The target is a DUF1902 domain-containing protein from Rathayibacter, and the sequence used may be a single domain of it. The site, approached here by a nanobody (VHH), spans several strands and the helical segments beside them.

Target sequence: MTTRTLAAVAERDGRTWLVSIPELGTALRASTVSEVDTVARAAAAQLLDLPESEIELMTSVRVTPQAGPREPAVRRGAQRP

Starting nanobody: QVQLVESGGGLVQAGGSLRLSCAASGSTSNILYMGWYRQAPGKQRELVAAITSLGGIIYGDFVKGRFTISRGNAKNTVYLQMNSLSVEDTAVYYCAASIQEGGGIGKRYWGQGTQVTVSS

Computed backbone of the complex, before any changes:
């Protein structure tokens, strides 16, 4: 079985989860963390026109959003304004 | 309208490094993620790296630790540090941003692209 492997990120954003699949140019929301894989797999399958069984998602789950600290951002949370 | 402007492309010898920059301007308040894609002649455009507004990062499989995406303090600027370049990395590199329109999925906007050429 040949599968299409996609990377996704699921991040808590208030009471929902932002699910991003940049390879497919899409982002969507899931109501709970337990729904993330189901929602993302269904969306990927539809966008790729493939059965869900041919899709493998590598999903990173984040519960505390951060400002993307690749650079040494020694500031207090400067994204407020 | 959203505009994306890339910079930093050019010619580099194999084994070398380049840093790409991209700035988004216009209606940028609802960016869901920004990232870099590339397209070599005769190939489909593929993801290089993306960083979400919440700090999540995704790399394409071929990156294998050679490239690093980062974001400026303002959420409308991203950088791509590309190390250990090989001729297979030769492509036009595009900045992209996904921006939320109302309650639907994000609309993806593209920059003009910047050429990266790796010589052996």
């Amino acid at each position: 079985m040949t599968t299409r492997t996609l990377a996704a990120v699921a991040e808590r954003d208030g009471r929902t989860w932002l699910v991003s699949i940049p390879e497919l140019g899409t982002a969507l929301r899931a109501s709970t963390v337990s729904e993330v894989d189901t929602v993302a797999r269904a969306a990927a399958a539809q966008l790729l026109d493939l059965p869900e069984s041919e899709i493998e998602l590598m999903t990173s789950v984040r519960v505390t959003p951060q400002a993307g600290p690749r650079e040494p951002a020694v500031r207090r949370g400067a994204q407020r304004p | 309208q959203v505009q994306l402007v890339e910079s930093g492309g050019g010619l580099v010898q194999a084994g070398g490094s380049l840093r790409l920059s991209c700035a988004a301007s216009g209606s940028t308040s609802n960016i869901l993620y920004m990232g870099w894609y590339r397209q070599a002649p005769g190939k489909q455009r593929e993801l290089v790296a993306a960083i979400t507004s919440l700090g999540g990062i995704i790399y394409g499989d071929f990156v294998k630790g050679r490239f690093t995406i980062s974001r400026g303090n303002a959420k409308n600027t991203v950088y791509l540090q590309m190390n250990s370049l090989s001729v297979e990395d030769t492509a036009v590199y595009y900045c992209a941003a996904s921006i939320q329109e109302g309650g639907g999925i994000g609309k993806r906007y593209w920059g003009q692209g910047t050429q990266v050429t790796v010589s052996s």

All structures and binding effects described here are computed predictions, and none is measured.

In the starting model, the binder's CDR1 lies against target P22, G25 and A27, while CDR2 reaches target V9, E11, D13 and L18. Binder framework residues Y37 and L47 also meet target P22, and R108 in CDR3 rests on target G25.

## Mutant 1

What happens when the binder's CDR2 takes T52R + I58L?

Prediction: The mutant ranks worse than the start, which is kept. Binder T52 originally hydrogen-bonds to target E11, and I58 lies against target A7, A8, V9 and P22. The mutant cannot be placed reliably, so its contacts offer no explanation, and neither mutation can be singled out.

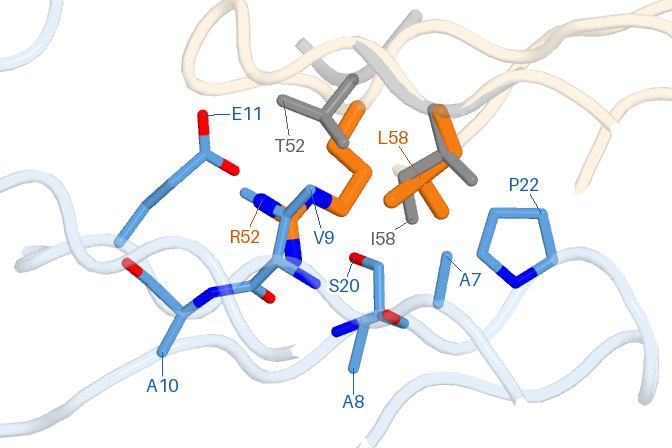
T52R + I58L laid onto the earlier pose, with old side chains gray, new ones orange, and target residues, including V9, E11 and P22, blue. Each close-up shows one of several predicted models, with close polar atoms joined by dashes; the text counts only contacts that most of the models share.

## Mutant 2

How does G56H, in CDR2, affect the complex?

Prediction: It is predicted to stabilize the complex greatly and is carried forward. Glycine offers only a backbone hydrogen bond to target E11. Histidine sits against target E11 and R62 and hydrogen-bonds to R62, while binder Y37 gains a bond to the target G25 backbone. A polar ring probably suits this charged patch by covering it while still offering hydrogen bonds.

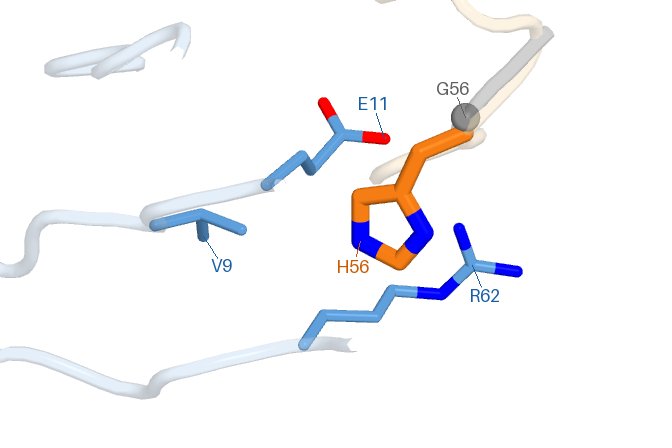
G56H beside target V9, E11 and R62, with the old binder laid onto the new pose.

## Mutant 3

What does R108L do in CDR3?

Prediction: Predicted binding is reduced relative to the best design so far, so R108 stays. Both side chains touch target G25, but leucine lacks arginine's hydrogen bond to the target L24 backbone. Binder S98 also loses contact with target A27. The missing bond is a plausible cost, since a hydrocarbon side chain cannot satisfy a polar backbone group.

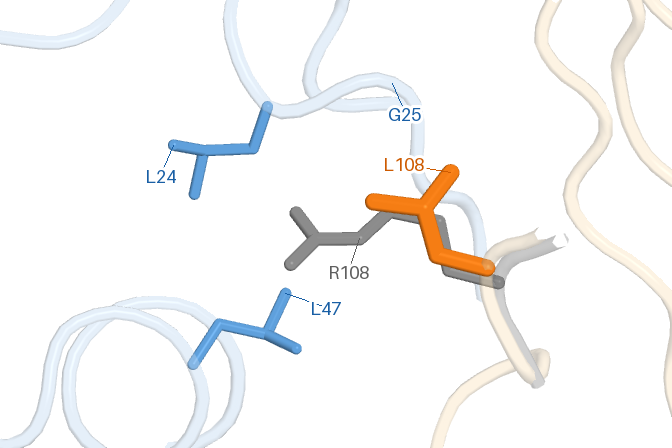
R108L near target L24, G25 and L47.

## Mutant 4

How does the CDR3 pair I105Y + R108L fare?

Prediction: It ranks far worse and is dropped. Binder I105 touches target A43, whereas tyrosine spreads across target L28, A43, Q46 and L47. Leucine again forfeits the bond to target L24, and binder Y33 leaves target P22. Since R108L alone costs less, the tyrosine probably adds a penalty, perhaps through crowding, despite touching more of the target.

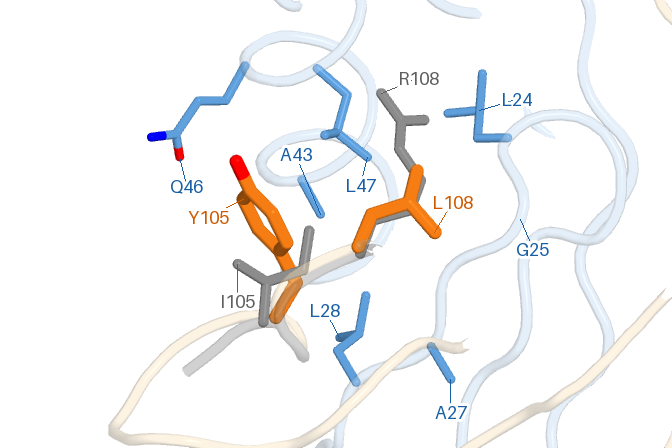
I105Y + R108L with target L24, G25, L28, A43, Q46 and L47.

## Mutant 5

What follows from I105V + R108K at the same positions?

Prediction: This mutant is inferior by the score and is not kept. Valine retains target A43 and adds target L28, while lysine preserves both the bond to target L24 and the contact with G25. Binder S98 loses target A27, but otherwise the contacts do little to explain the decline.

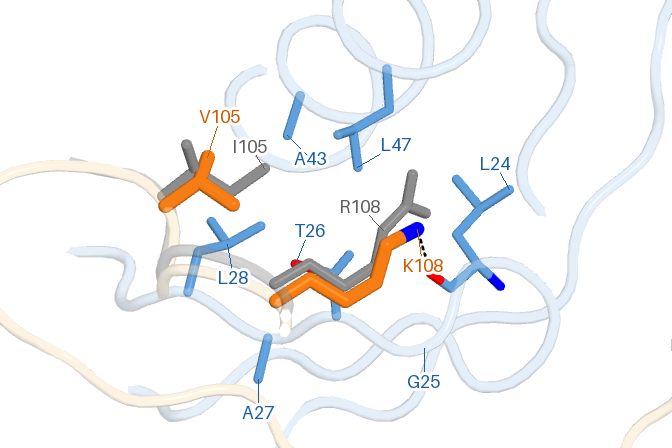
I105V + R108K among target L24, G25, L28 and A43.

## Mutant 6

Where does L32M + Y33Q, in CDR1, rank?

Prediction: It ranks better and becomes the best design so far. Methionine keeps leucine's contacts with target L18 and A27 and extends to L28. Glutamine trades tyrosine's packing against target S20, P22 and G25 for a hydrogen bond to S20. Binder R108 gains target T26, while binder S98 loses target A27. Either the flexible nonpolar chain or the new polar bond could be responsible.

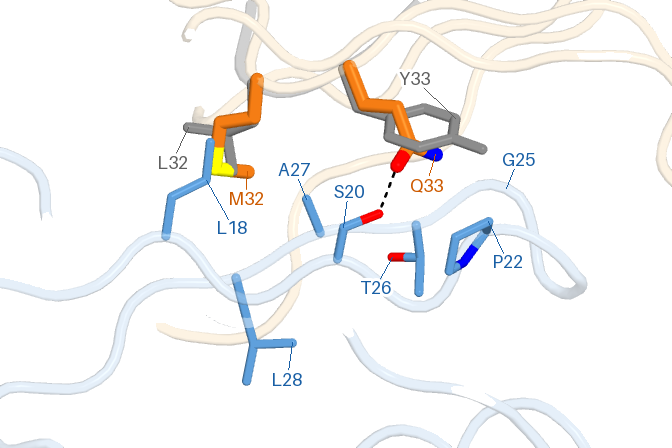
L32M + Y33Q facing target L18, S20, P22, A27 and L28.

## Mutant 7

What is the effect of Q33F?

Prediction: Predicted binding is essentially unchanged, and Q33 stays. Phenylalanine gives up the hydrogen bond to target S20 and lies along target G25, T26 and A27. Target T26 also gains a contact from binder I105 and a hydrogen bond from the binder G106 backbone. These gains seem to offset the loss.

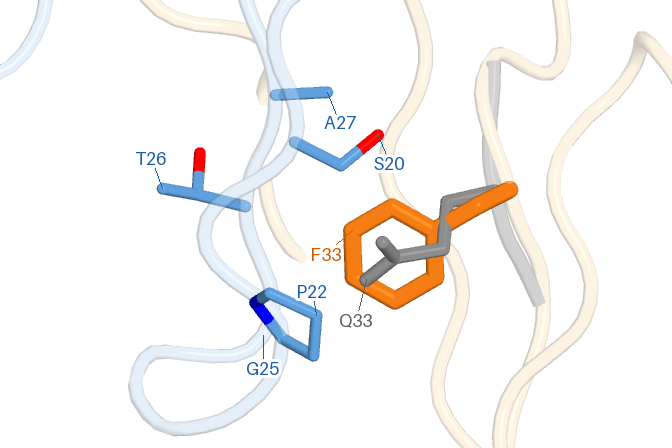
Q33F near target S20, G25, T26 and A27, with the old binder laid onto the new pose.

## Mutant 8

How does the design respond to L54G + I58L in CDR2?

Prediction: The pair is predicted to destabilize the complex severely and is discarded. Binder L54 fits against target E11, D13 and L18, but glycine only grazes target E11 and P65. Binder L58 keeps target P22 and loses V9. The pose shifts, and binder Q33 loses its bond to target S20. Removing the L54 side chain may leave a gap and loosen the loop, though its effect is not isolated.

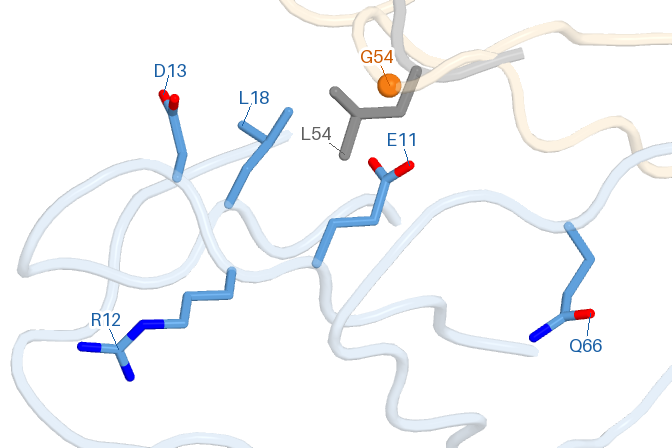
L54G beside target E11, D13 and L18.

## Mutant 9

What does Q33W do to the ranking?

Prediction: The mutant ranks far worse, so glutamine remains. In place of the bond to target S20, tryptophan contacts target G25 and T26 and hydrogen-bonds to the T26 backbone. Binder Y37 no longer rests against target G25. Phenylalanine is tolerated here, which suggests that the larger double ring disturbs neighboring contacts.

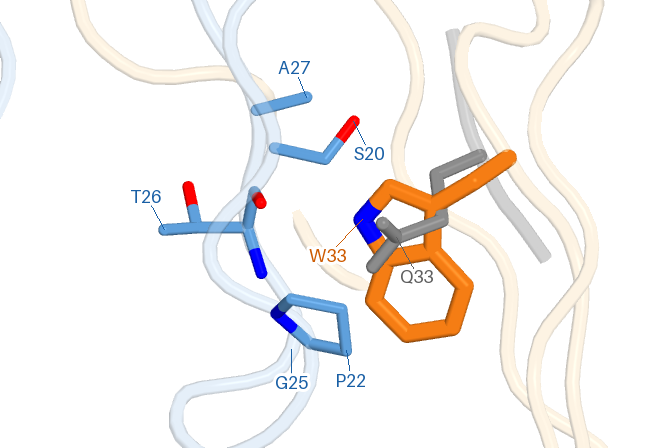
Q33W with target S20, G25 and T26.

## Mutant 10

How does I58N compare with the best design so far?

Prediction: It is superior by the score and is adopted. Isoleucine touches target V9 and P22, and asparagine only P22, while binder Q33 gains a hydrogen bond to the target T26 backbone. Binder position 58 apparently does not need a large hydrophobic group, and a polar one may let CDR1 settle more favorably.

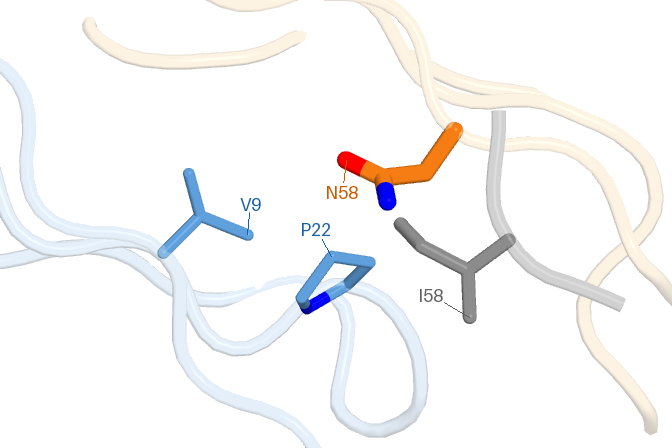
I58N next to target V9 and P22.

## Mutant 11

What happens with S98L in CDR3?

Prediction: Predicted binding is sharply reduced, and S98 is retained. In the best design so far, this serine touches target T26 and hydrogen-bonds to the target A27 backbone. Leucine instead meets target Q46 and L47, with the nanobody in a different pose. A small polar residue probably fits close to the strand where a bulkier nonpolar one cannot.

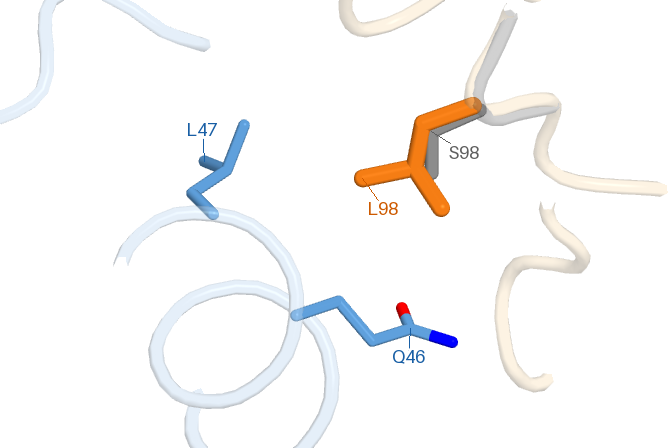
S98L by target Q46 and L47, with the old binder laid onto the new pose.

## Mutant 12

Where does I105P, also in CDR3, place?

Prediction: It ranks about the same, and I105 stays. Proline keeps the contact with target A43 but not Q46, and binder Q33 loses its bond to the target T26 backbone. Neither lost interaction appears essential, and a compact nonpolar residue seems sufficient against this helix.

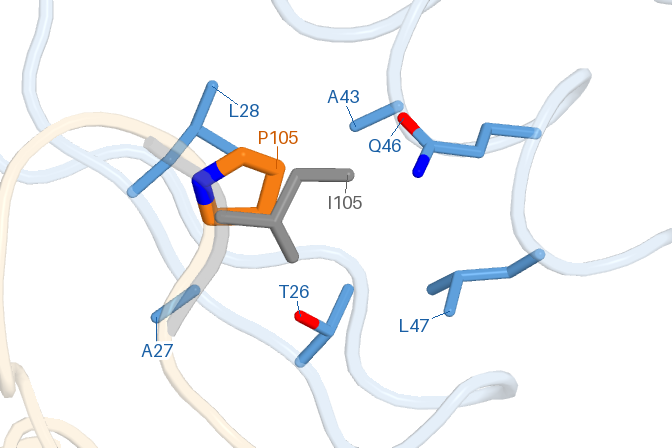
I105P near target T26, A43 and Q46.

## Mutant 13

What is the result of L54H in CDR2?

Prediction: The mutant is far inferior by the score and is set aside. Leucine contacts target E11, D13 and L18, but the histidine mutant yields no dependable pose for comparison. One possibility is that a rigid polar ring cannot match leucine's nonpolar fit against target L18.

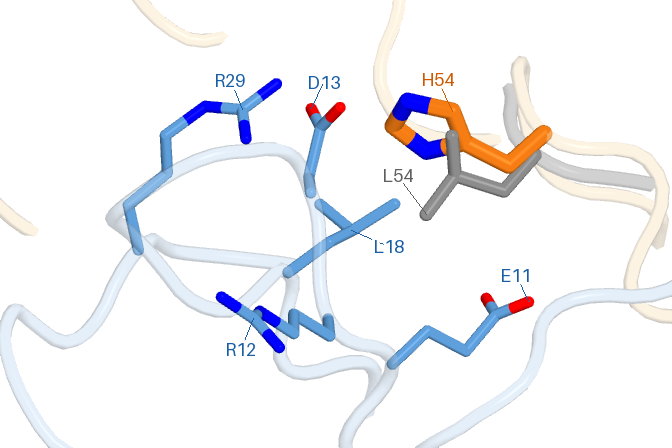
L54H laid onto the earlier pose, beside target E11, D13 and L18.

## Mutant 14

How does M32L + R108L, spanning CDR1 and CDR3, fare?

Prediction: Predicted binding is about unchanged, and neither mutation is kept. Binder L32 reaches target L18, A27 and L28 just as methionine does. Binder L108 keeps target G25 but loses target T26, L47 and the bond to L24. Binder Q33 switches its backbone partner from target T26 to G25. Because R108L is costly in mutant 3, arginine's value seems to depend on the surrounding design.

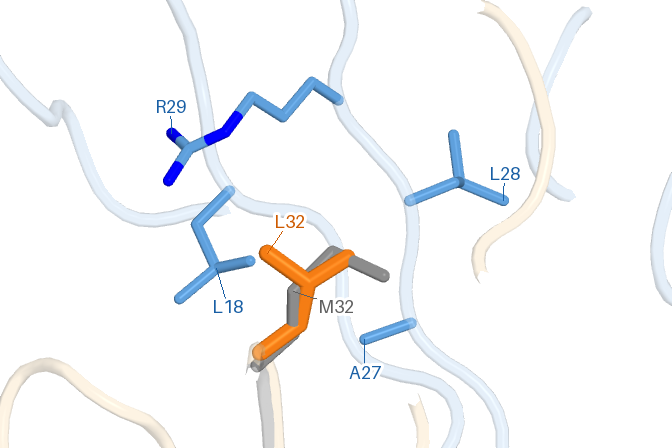
M32L against target L18, A27 and L28.

## Mutant 15

What do Q33I + N58T do together?

Prediction: Predicted binding is improved, and both are carried forward. Isoleucine replaces glutamine's hydrogen bonds to target S20 and T26 with packing against target P22 and T26. Threonine, like asparagine, touches target P22, and binder T52 gains packing against target E11. The two branched side chains may fit well around the proline ring, but their contributions cannot be separated.

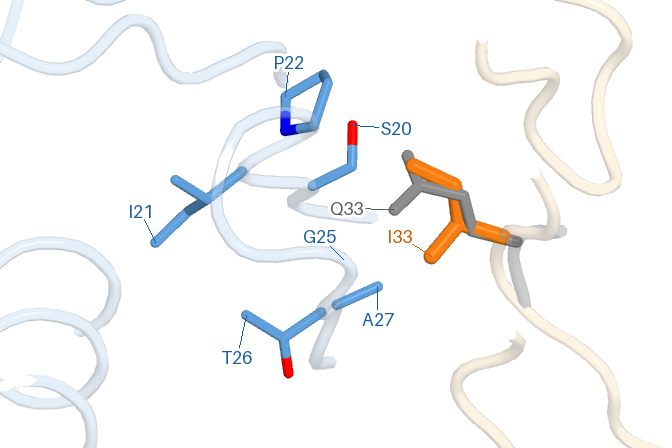
Q33I among target S20, P22 and T26.

## Mutant 16

How does L54F + G104I, in CDR2 and CDR3, compare?

Prediction: It ranks worse and is not adopted. Like leucine, phenylalanine contacts target E11, D13 and L18. Binder G104 only brushes target L28, whereas isoleucine lies against target R29 and forms a backbone-to-backbone hydrogen bond with it. However, binder H56 loses target E11, and binder I105 loses target Q46. The added bulk may unsettle neighbors in either loop.

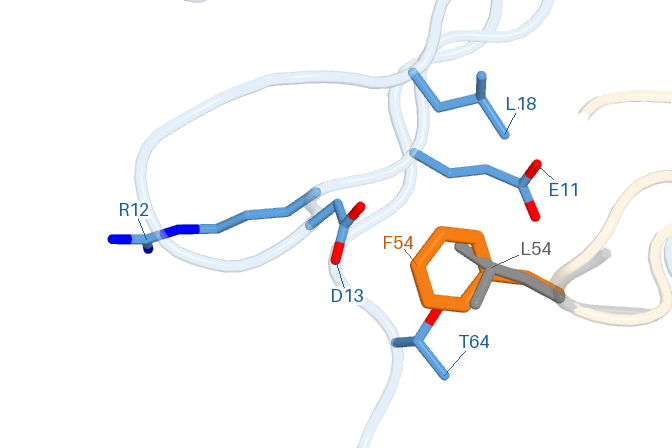
L54F near target E11, D13 and L18, with the old binder laid onto the new pose.

## Mutant 17

What comes of the charge changes T52R + R108E?

Prediction: They are predicted to destabilize the complex strongly and are dropped. Binder R52 replaces threonine's hydrogen bond to target E11 with a salt bridge and also touches target V9 and S20. Binder E108 bonds to target T26, abandoning L24 and G25. The pose shifts: binder G104 gains a backbone bond to target R29, but binder H56 loses target E11 and binder I105 loses target A43 and Q46. The salt bridge apparently cannot compensate for the rearrangement.

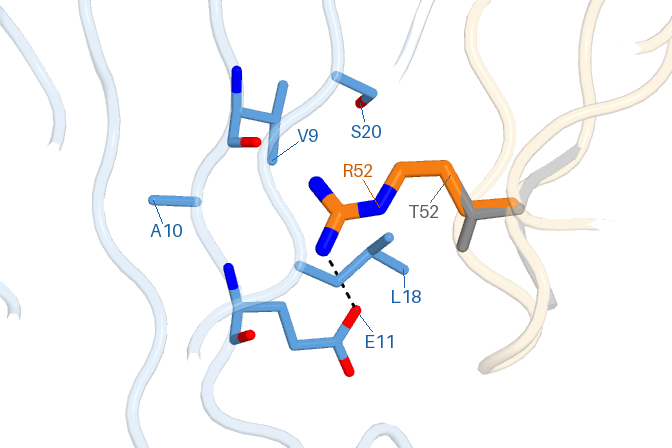
T52R beside target V9, E11 and S20, with the old binder laid onto the new pose.

## Mutant 18

Where does the aromatic pair M32W + R108Y rank?

Prediction: It ranks far worse, leaving the best design so far in place. Tryptophan keeps methionine's contacts with target L18, A27 and L28 and adds R29. Tyrosine loses the bond to target L24 and scarcely reaches G25, while binder I105 loses target Q46. Either the lost arginine contacts or tryptophan's bulk could account for the drop.

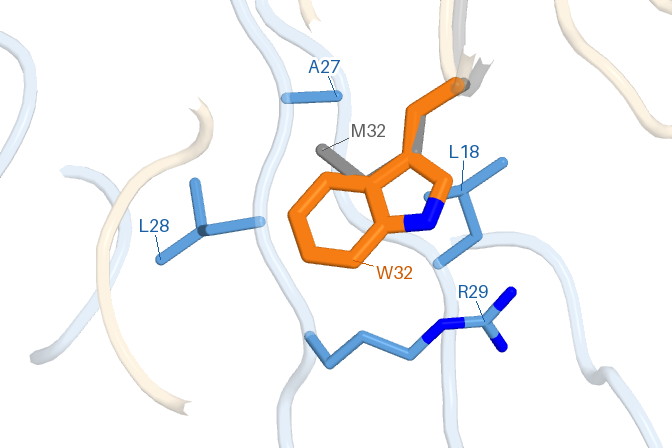
M32W with target L18, A27, L28 and R29.

## The overall best design

Mutant 15 is the best of the series. It differs from the start by L32M + Y33I + G56H + I58T, ranks far better, and has a confidently predicted interface.

Final sequence: QVQLVESGGGLVQAGGSLRLSCAASGSTSNIMIMGWYRQAPGKQRELVAAITSLGHITYGDFVKGRFTISRGNAKNTVYLQMNSLSVEDTAVYYCAASIQEGGGIGKRYWGQGTQVTVSS

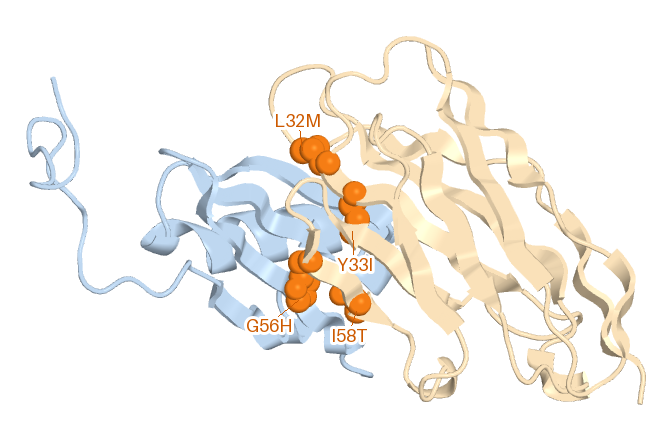
The whole final complex, with the target pale blue, the binder pale orange, and side chains that differ from the start as orange spheres.

## What this target wants from a binder

In CDR2, the predictions favor histidine at 56, against target E11 and R62, which gives the largest gain from a single mutation. They also favor leucine at 54 beside target L18 and a modest polar residue, asparagine or threonine, at 58 beside target P22. Binder T52 supplies a hydrogen bond to target E11, although its replacement is tested only in pairs.

In CDR1, the favored combination is methionine at 32, on target L18, A27 and L28, with isoleucine at 33, on target P22 and T26. Binder framework residues Y37 and L47, never varied, also contact target P22.

In CDR3, the predictions favor a small polar serine at 98 for the target A27 backbone, and isoleucine or proline at 105 against target A43. Binder R108 bonds to the target L24 backbone, with a benefit that appears to depend on context. Binder Q100 and G106, also never varied, add hydrogen bonds to target R29 and A27, respectively.

The predictions argue most directly against tryptophan at binder position 33, histidine at 54 and leucine at 98. Pairs containing binder W32, R52, G54, F54, I104, Y105, E108 or Y108 also fare poorly, though the blame is less certain. Extra contacts alone do not raise predicted binding, particularly when they come with a shifted pose or displaced neighbors.